# Engineering an Antibody Fv Against a Bordetella Nucleotidyltransferase Domain

## The starting interface

The starting design was an antibody Fv whose VH and VL loops sat against a helical surface of its target, a nucleotidyltransferase domain-containing protein from Bordetella bronchiseptica. All the complexes described here were modeled, and the binding outcomes are predictions drawn from those models, not measurements.

Target sequence: MRHLDRVIEWLLVALDLADVTGVWLYGSYVRGAPDARDVDVMVRFKDGRADHAVKLRRRIEAEFEREFALPLHAIFLSEKEFREEATRVFVVLREAQRIK

Starting Fv: VH: QVQLVQSGAEVKKPGASVKVSCKASGYIIDSYFTSWVRQAPGQGIEWMGWIKGDLGLKNYAQKVQGRVTMTTDRSTSTAYMDLRSLRSDDTAVYYCARLPLLVRPDLTEDEAKDVWGQGTTVTVSS VL: DVVMTQSPLSLPVTLGQPASISCRSSQSLLSEGGNNFLNWFQQRPGQSPRRLIYKASDRMSGVPDRFSGSGSGTDFTLKISRVEAEDVGFYYCMQTFQLPFTFGGGTKVEIK

Predicted structure:
């Protein structure tokens, strides 16, 4: 099993929550760069759940780094923010892999 | 197998609105970006905007911002482009298209196919 | 907005001879992932546009190998190695690097 496959599997378990409505990997790690120093993820979550999302982000960033010895850099956007920031979202999505 | 079929030609007066439909067969319209472009007589192609219904994402070109609304209806697999406050320089052939970005290597051959509507002529004249 | 500039605007070509079309963007279209978000479209008279090339140099399925794309960053070229009668029409570059997407002004290819 590739290291990327283990990362995806871990993230799917950690983010298997009803409030999480989409997950995308992006950046140099998902592209297979040999010198990648972190893993980048974008998470879309339900509107009105910002406090829960902040706690979740902090928890998974800490747990991911303990598990893989690499930082996880997570961007959490509510569904409303996702729609309102279409240009920023496009820059991520154009080369991202959706896992959820 | 996949197809986009557009509504028929329209003749409008300045100040009116037009709503062009674009029905997808062989795939679900919401699952892809649908682009709208137009081409005035004897002119080049102008991108007007796009929409991906399942993500709620849309973006419009500056020239038509404020006058255009793009929507999709998943149940009928149809995209719509509504252009308001028509002017004579809105006379053009309007196309809808599925134009995948084609950058990710994990796209299937079917997911990577372009689909174009046949075009809808909109004439705006007094 | 990214401005796309094509040259020439008109390109009369003798049948069987090569054709070359230039497209220049106002900013780089090369992503951190190493992909150029530059596309080439053909529009034959009376028809909807058809994509020929994506990622600057990759040919769409079913496009003849006489069409090739090259370039990176801000300067791109579409070449037709031997122009055939069916190649008459307009050619457009299009960037999909950032919103809003933009087309070049077009190049008319015609047989002289």
């Amino acid at each position: 099993m590739r290291h990327l496959d283990r990362v995806i599997e871990w993230l799917l378990v950690a983010l298997d929550l009803a409030d999480v409505t989409g997950v995308w990997l992006y950046g140099s790690y998902v592209r297979g760069a040999p010198d990648a120093r972190d893993v980048d993820v974008m998470v879309r979550f339900k509107d009105g759940r910002a406090d829960h999302a902040v706690k979740l982000r902090r928890r998974i960033e800490a747990e991911f780094e303990r598990e893989f010895a690499l930082p996880l850099h997570a961007i959490f956007l509510s569904e409303k923010e996702f729609r309102e920031e279409a240009t920023r979202v496009f820059v991520v999505l154009r080369e991202a892999q959706r896992i959820k | 197998q996949v197809q986009l079929v557009q509504s028929g030609a329209e003749v409008k007066k300045p100040g009116a609105s037009v709503k062009v439909s674009c029905k997808a067969s062989g795939y679900i319209i919401d699952s892809y970006f649908t682009s709208w472009v137009r081409q005035a007589p004897g002119q080049g192609i102008e991108w007007m905007g796009w929409i991906k219904g399942d993500l709620g994402l849309k973006n419009y070109a500056q020239k038509v911002q404020g006058r255009v609304t793009m929507t999709t209806d998943r149940s009928t697999s149809t995209a719509y482009m509504d252009l308001r406050s028509l002017r004579s320089d809105d006379t053009a052939v309007y196309y809808c298209a599925r134009l995948p970005l084609l950058v990710r290597p994990d796209l299937t051959e079917d997911e990577a196919k372009d689909v174009w509507g046949q075009g809808t002529t909109v004439t705006v004249s007094s | 907005d990214v401005v796309m500039t094509q040259s020439p605007l008109s390109l009369p070509v003798t049948l069987g001879q090569p054709a070359s079309i230039s497209c220049r963007s106002s900013q780089s279209l090369l992503s951190e992932g190493g992909n150029n978000f530059l596309n080439w479209f053909q529009q034959r008279p009376g028809q909807s546009p058809r994509r020929l090339i994506y990622k600057a140099s990759d040919r769409m399925s079913g496009v003849p190998d006489r069409f090739s794309g090259s370039g990176s960053g801000t300067d791109f070229t579409l070449k037709i190695s031997r122009v055939e009668a069916e190649d008459v029409g307009f050619y457009y570059c299009m960037q999909t690097f950032q919103l809003p997407f933009t087309f070049g002004g077009g190049t008319k290819v015609e047989i002289k």

Residues are numbered sequentially along each chain, not by an antibody numbering scheme.

Target Phe90 was surrounded by VH Trp50, VH Leu101, VL Leu99 and VL Phe101. On one side, VH Leu55 and Leu57 rested on target Phe82, with Leu57 also reaching Ala86 and Val89. On the other lay target Arg94 and Glu95, both touched by VL Phe37. VH Leu101 and VL Phe97 also lay against Arg94, while Glu95 met VH Val103 and accepted hydrogen bonds from VL Ser31 and Asn35.

Each variant was built from, and compared with, the best design so far, called the incumbent.

## The Phe90 cluster and CDR-H2

The first variant combined VH Gly56Glu, VH Leu101Ile and VL Phe101Trp, and predicted binding was greatly reduced. Glu56 formed a salt bridge with target Arg83, which the glycine had only grazed. Ile101 still packed against target Phe90 and Arg94, and Trp101 against Phe90, so the contacts did not explain the loss. Altered shapes around Phe90 may have fitted poorly, or the loop may have needed the backbone freedom of glycine.

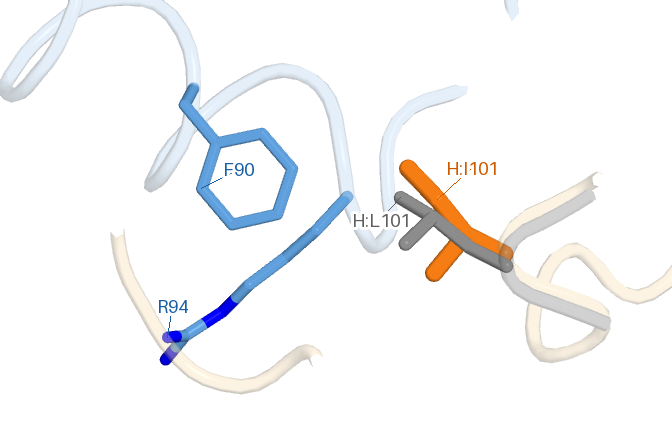
VH Leu101Ile beside target Phe90 and Arg94, with the old side chain gray, the new one orange and target residues blue. Here and below, any dashes link polar atoms that lie close in one sampled model; the text goes by what most predictions agree on, which may be fewer bonds.

VH Leu55Asp, made alone, improved predicted binding and became the incumbent. The leucine in CDR-H2 had leaned on target Phe82, whereas the aspartate formed salt bridges with Arg44 and Arg98 on the target's strands. Position 55 thus bordered both a hydrophobic patch and a basic one, and pairing with the charges was apparently worth more.

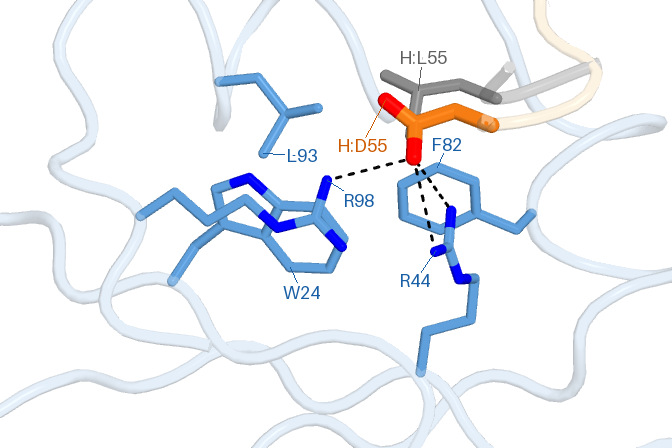
VH Leu55Asp with target Trp24, Arg44, Phe82, Leu93 and Arg98.

## The CDR3 loops

A variant carrying VH Val103Thr, VH Asp106Asn and VL Phe97Ile ranked higher and took over as incumbent. Valine had rested on target Glu95; threonine, similar in shape but bearing a hydroxyl, hydrogen-bonded to the backbone of Arg94. Asn106 packed against and hydrogen-bonded to target Gln97, which the aspartate had hardly reached. Ile97 preserved the phenylalanine's packing and backbone hydrogen bond with Arg94, and VH Pro105 settled against target Glu95 and Ala96. The new polar contacts plausibly helped, although no substitution could be credited individually.

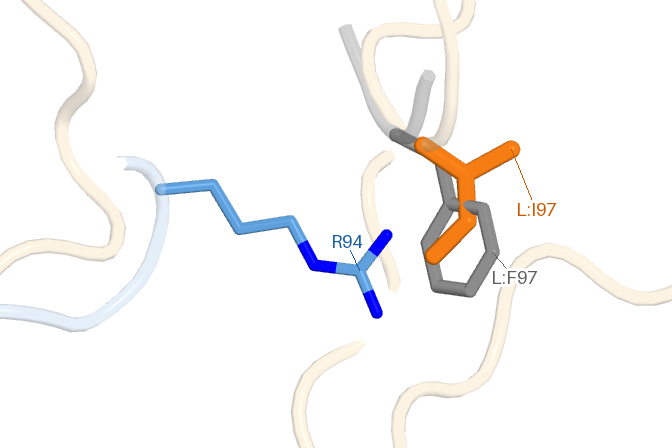
VL Phe97Ile next to target Arg94.

## CDR-H2 and CDR-L1

VH Asp55Leu together with VH Ala112Leu was predicted to bind more weakly. The restored leucine lay against target Trp24 and Phe82 but gave up the salt bridges to Arg44 and Arg98. Neither residue at CDR-H3 position 112 made lasting target contact. The lost charge pairing was the likelier cause, in agreement with the earlier single substitution at position 55.

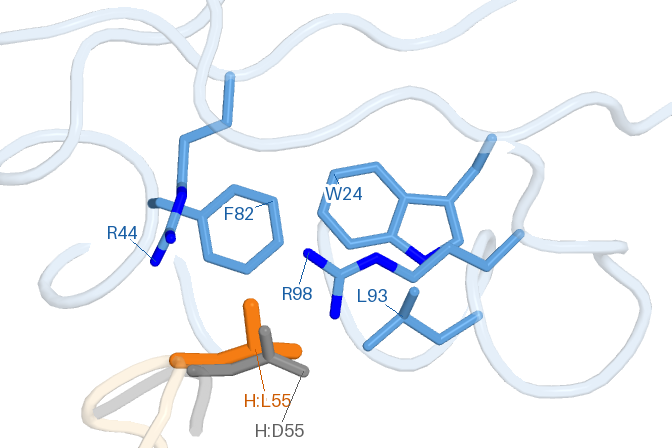
VH Asp55Leu among target Trp24, Arg44, Phe82, Leu93 and Arg98.

When VH Asp55Leu was combined with VL Ser31Tyr and VL Phe101Ile, the variant ranked far lower. It could not be placed reliably on the target, so its contacts were unknown. The replaced side chains had supplied the salt bridges to target Arg44 and Arg98, a hydrogen bond to Glu95 and packing on Phe90, so separate parts of the interface had been disturbed at once.

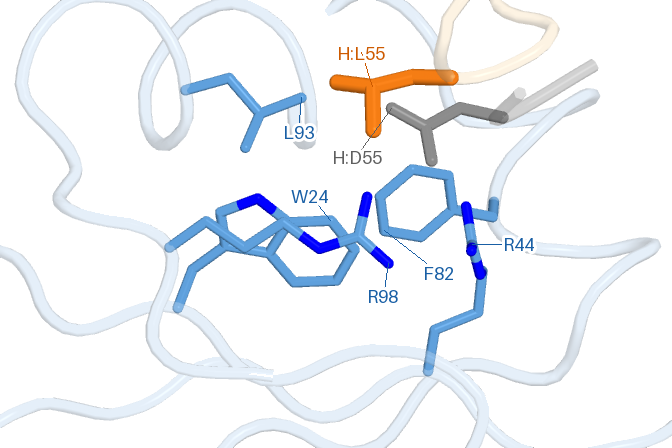
VH Asp55Leu shown with target Trp24, Arg44, Phe82, Leu93 and Arg98.

The predicted effect of VH Gly56Trp with VL Ser31Lys was strongly negative. Trp56 gained packing against target Arg83. Lys31 might have been expected to pair with target Glu95, but it lay against the similarly charged Arg94. The serine's hydrogen bond to Glu95 disappeared, as did the Glu95 contacts of VL Asn35 and Phe37. Repulsion and disruption of this network probably contributed, though the tryptophan may have shared the blame.

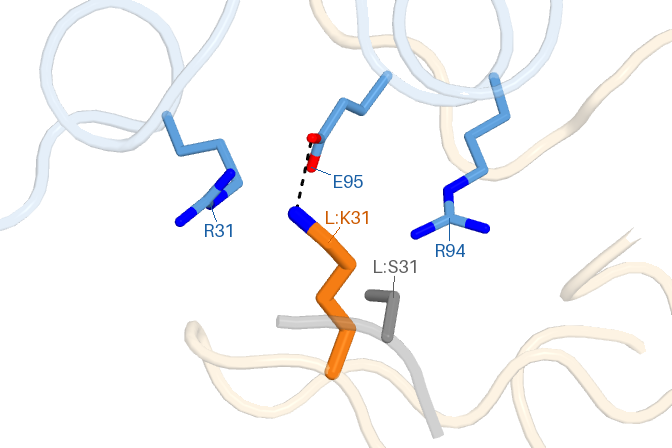
VL Ser31Lys with target Arg31, Arg94 and Glu95.

VH Leu57Tyr, VL Ser31Ala and VL Ile97Val together reduced predicted binding. Tyr57 extended beyond target Phe82 to Ala86, Val89 and Leu93, and hydrogen-bonded to the Ala86 backbone. However, Ala31 had no hydroxyl to offer target Glu95, and the shorter Val97 kept its backbone hydrogen bond to Arg94 but no longer packed there. VH Asp55 also traded its salt bridge with target Arg44 for a backbone hydrogen bond. These losses seemed to outweigh anything the tyrosine added.

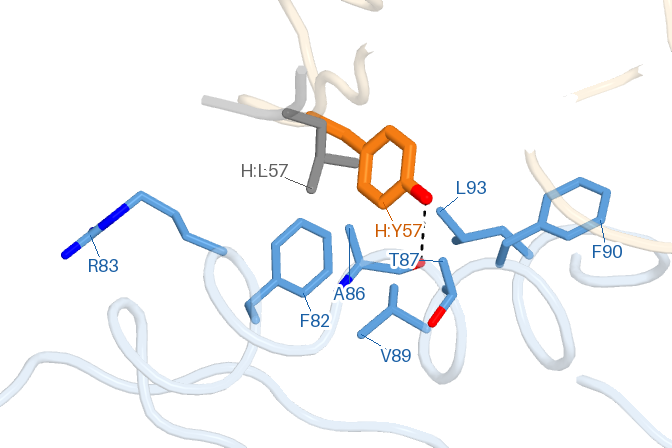
VH Leu57Tyr with target Phe82, Arg83, Ala86, Thr87, Val89, Phe90 and Leu93.

## Around Arg94 and Glu95

On its own, VH Thr103Asp sharply reduced predicted binding. The threonine's hydrogen bond to the backbone of target Arg94 was lost, and the aspartate only brushed Arg94 and Glu95. A carboxylate cannot donate a hydrogen bond as a hydroxyl can, and the nearby glutamate probably repelled it.

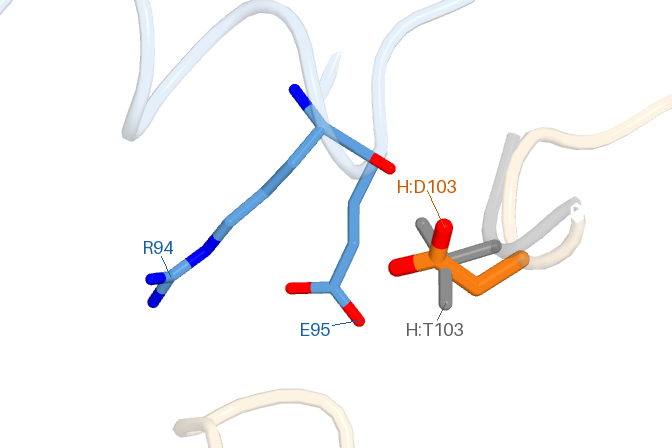
VH Thr103Asp near target Arg94 and Glu95.

The combination of VH Leu57Ile, VL Phe37Arg and VL Ile97Leu ranked far lower, and its modeled placement was too uncertain to interpret. The original residues had packed against target Phe82, against Arg94 and Glu95, and against Arg94, respectively. Putting an arginine beside Arg94 was the most drastic chemical change, but the leucine and isoleucine exchanges could not be cleared.

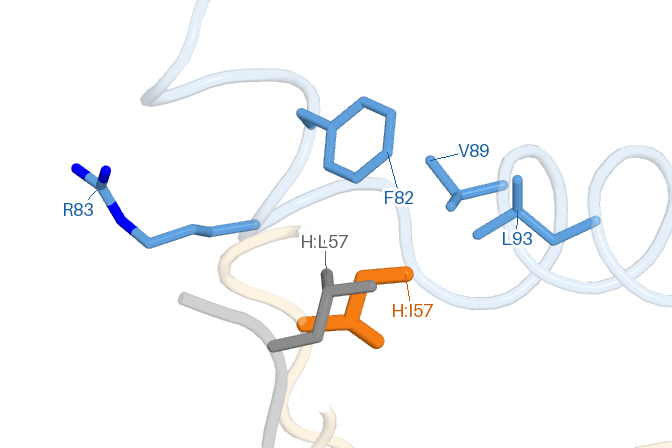
VH Leu57Ile with target Phe82, Arg83, Val89 and Leu93.

With VL Phe37Asp alone, predicted binding fell steeply. The CDR-L1 phenylalanine had covered target Arg94 and Glu95, whereas the short aspartate scarcely reached Arg94 and formed no salt bridge. Farther away, VH Asp55 lost its salt bridge to target Arg44, and VH Asn106 its packing on Gln97. Arginine and glutamate have nonpolar stems beneath their charged tips, and position 37 appeared to serve by packing against these.

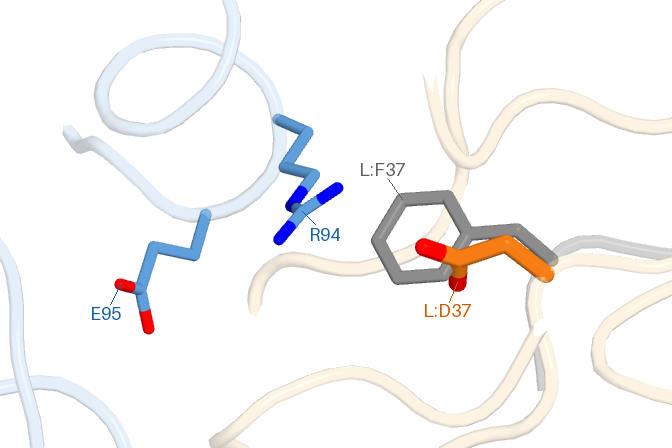
VL Phe37Asp beside target Arg94 and Glu95.

VL Phe37Leu left predicted binding essentially unchanged, and the incumbent was retained. Leucine packed against target Arg94 but not Glu95, and VL Ile97 lost its packing on Arg94. Perhaps in compensation, VH Arg104 gained packing and a backbone hydrogen bond with Arg94, and the VL Gly33 backbone bonded to Glu95. Taken with the aspartate result, this suggested that position 37 needed nonpolar bulk but not necessarily a ring.

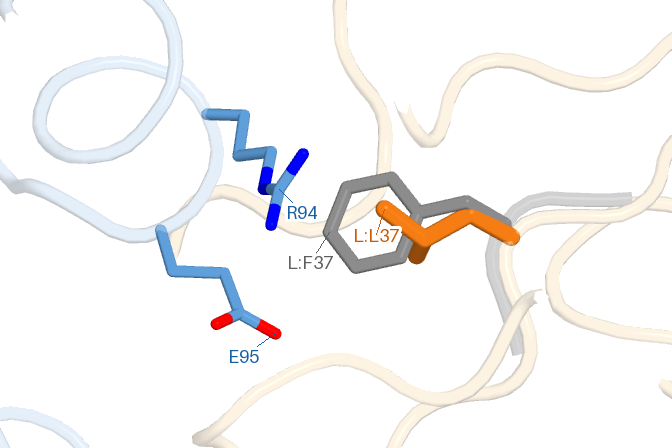
VL Phe37Leu beside target Arg94 and Glu95.

The paired substitutions VH Thr103Pro and VH Arg104Tyr were predicted to weaken binding. Proline made no persistent target contact, forfeiting the hydrogen bond to the Arg94 backbone. Arg104 had hydrogen-bonded to the backbone of target Ala96, but the tyrosine merely skimmed Trp24, Leu93, Ala96 and Arg98. CDR-H3 had lost donors to the target's main chain, a plausible reason for the decline.

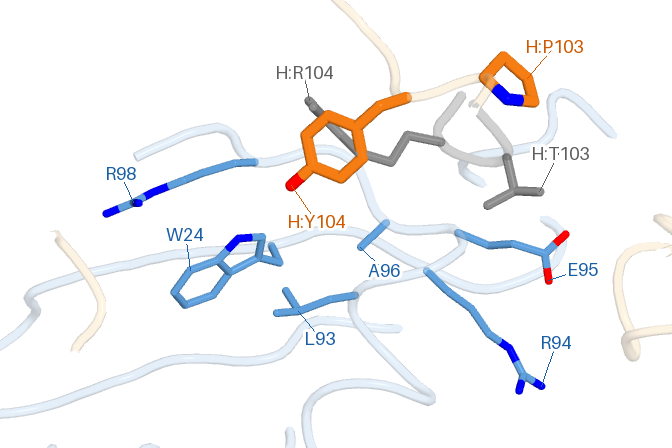
VH Thr103Pro and Arg104Tyr with target Trp24, Leu93, Arg94, Glu95, Ala96 and Arg98.

## VL contacts with Phe90 and Glu95

For VL Leu99Ile, the predicted effect was about neutral, and the substitution was not adopted. Both isomers packed against target Phe90, suggesting that this CDR-L3 position tolerated some variation in nonpolar shape.

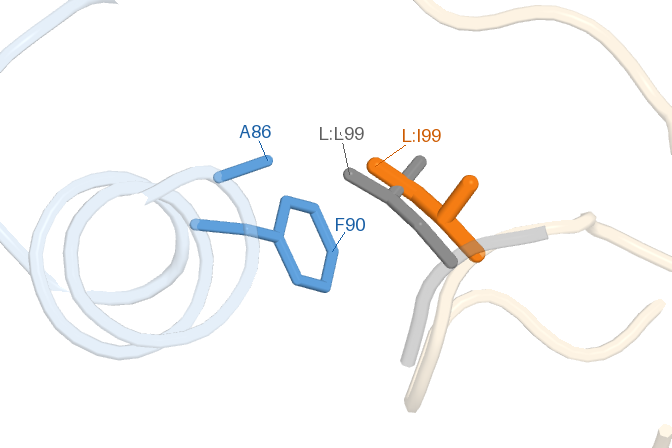
VL Leu99Ile with target Ala86 and Phe90.

VL Ser31Asp was predicted to bind much more weakly. The hydrogen bond to target Glu95 vanished, and the aspartate made only glancing contact with Arg94. VH Asp55 again lost its salt bridge to target Arg44. A donor had been replaced by a charge likely to repel Glu95, and because it was made alone, this substitution gave the clearest evidence for the serine's role.

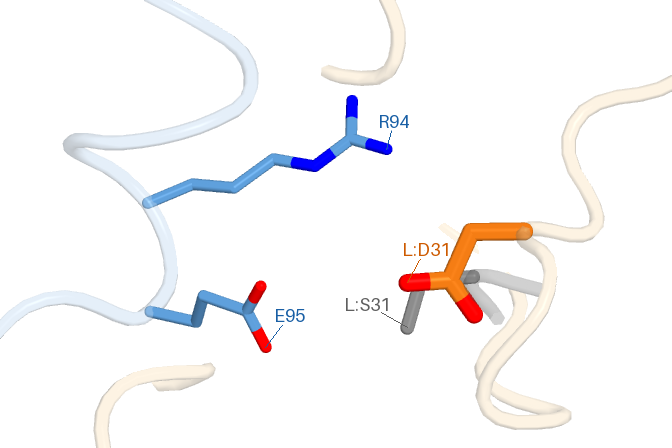
VL Ser31Asp near target Arg94 and Glu95.

Predicted binding improved with VH Ala112Lys and VL Leu99Met, making this variant the incumbent. Methionine packed against target Phe90 as leucine had, and Lys112, like the alanine, stayed out of regular contact with the target. The contacts did not account for the gain. The flexible methionine may have fitted the ring better, or the lysine may have acted indirectly on CDR-H3.

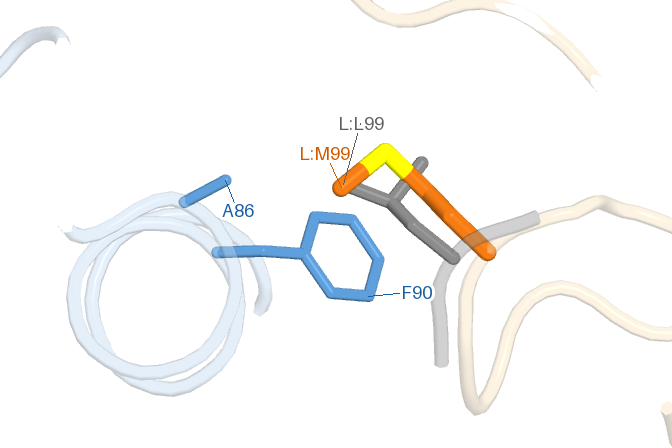
VL Leu99Met with target Ala86 and Phe90.

## Across the CDR-H2 and VL loops

VH Asp55Glu ranked lower than the incumbent. The aspartate had paired with target Arg44 and Arg98 and, in this incumbent, also packed against Phe82. Glutamate kept only the salt bridge to Arg98. Since the charge was the same, the extra methylene presumably carried the carboxylate out of position.

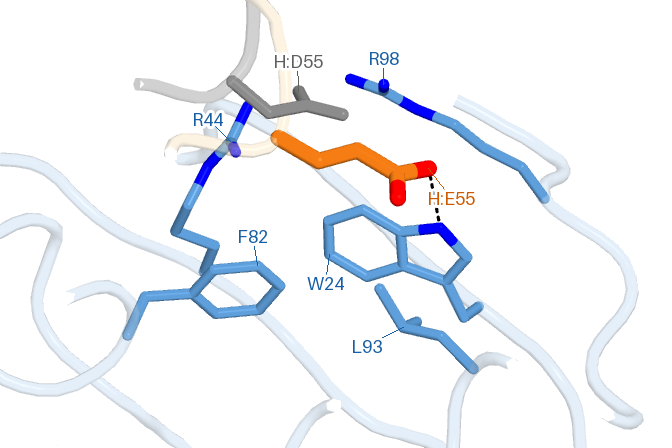
VH Asp55Glu with target Trp24, Arg44, Phe82, Leu93 and Arg98.

VL Glu32Tyr, Gly33Asn and Phe101Met jointly had a large negative predicted effect. Position 32 stayed peripheral, brushing target Gly27 instead of Arg31. Asn33 packed against target Arg31 and Glu95, which the glycine had only grazed, and hydrogen-bonded to Glu95. Met101 remained on target Phe90, while VL Ile97 lost its packing on Arg94. The contacts explained the size of the drop poorly; losing the aromatic ring or the loop glycine may have mattered.

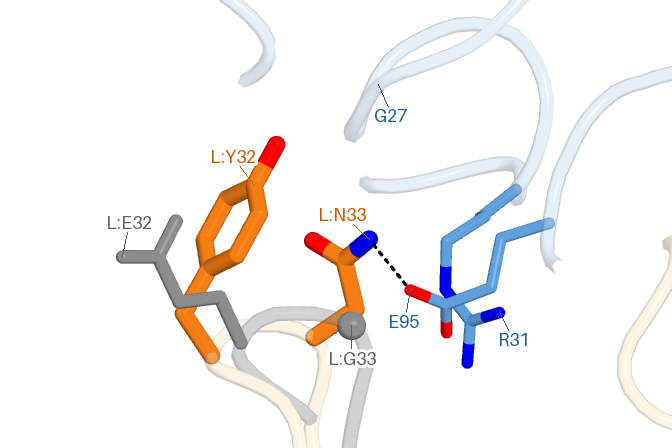
VL Glu32Tyr and Gly33Asn with target Gly27, Arg31 and Glu95.

A variant with VH Trp50Glu, VH Arg104Gly and VL Gly33Trp ranked far lower and yielded no trustworthy binding pose. Trp50 had packed against target Phe90, Arg104 had lightly touched the stretch from Leu93 to Ala96, and Gly33 had sat near Arg31 and Glu95. A charge in the hydrophobic cluster was a likely liability, although a looser CDR-H3 or a crowded CDR-L1 could also have contributed.

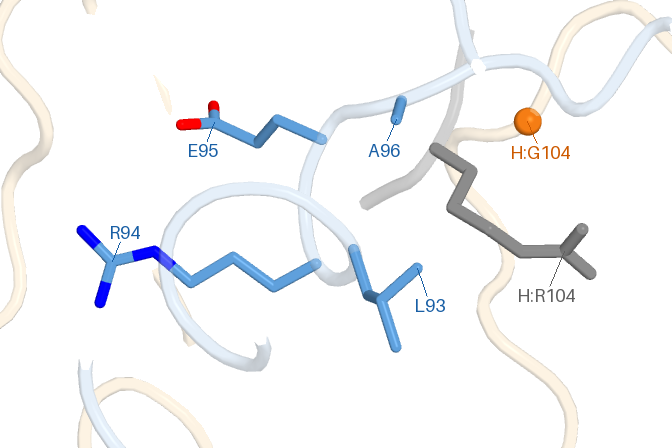
VH Arg104Gly, with the variant laid onto the earlier design's pose, beside target Leu93, Arg94, Glu95 and Ala96.

## The resulting design

The best design carried VH Leu55Asp, Val103Thr, Asp106Asn and Ala112Lys, with VL Phe97Ile and Leu99Met. It ranked far higher than the starting Fv, and its interface was modeled with confidence.

Final Fv: VH: QVQLVQSGAEVKKPGASVKVSCKASGYIIDSYFTSWVRQAPGQGIEWMGWIKGDDGLKNYAQKVQGRVTMTTDRSTSTAYMDLRSLRSDDTAVYYCARLPLLTRPNLTEDEKKDVWGQGTTVTVSS VL: DVVMTQSPLSLPVTLGQPASISCRSSQSLLSEGGNNFLNWFQQRPGQSPRRLIYKASDRMSGVPDRFSGSGSGTDFTLKISRVEAEDVGFYYCMQTIQMPFTFGGGTKVEIK

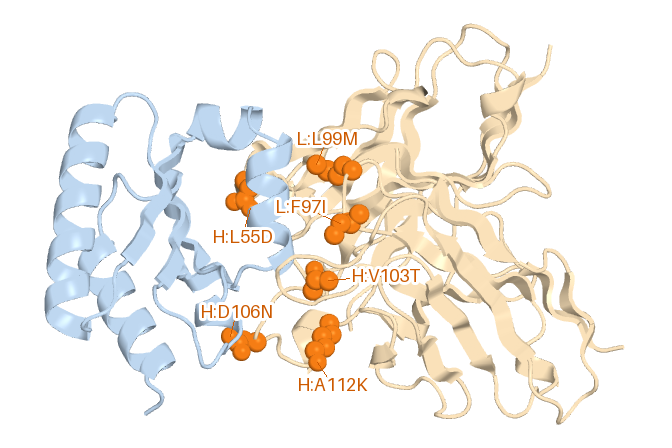
The whole final complex, with the target pale blue, the binder pale orange and side chains that differ from the start as orange spheres.

## What the target wants from a binder

The predictions favor a nonpolar enclosure for target Phe90, built from VH Trp50, VH Leu101, VL Phe101 and an aliphatic or methionine side chain at VL 99. Every variant that replaced VL Phe101 ranked far lower, though each carried other substitutions too.

Around target Arg94 and Glu95, they favor nonpolar packing from phenylalanine or leucine at VL 37 and from VL Ile97, together with small neutral donors: VL Ser31 and Asn35 for Glu95, and VH Thr103 for the Arg94 backbone. VH Asn106 extends the hydrogen bonding to target Gln97. The clearest place for a charge is VH 55, where aspartate reaches target Arg44 and Arg98 and is preferred to both glutamate and leucine.

The predictions argue against aspartate at VL 31, VL 37 or VH 103, despite the nearby arginine. Less directly, they discourage positive charges beside target Arg94 and replacement of the loop glycines VH Gly56 and VL Gly33. New contacts at the rim did not rescue variants that also altered the residues holding target Phe90, Arg94 or Glu95.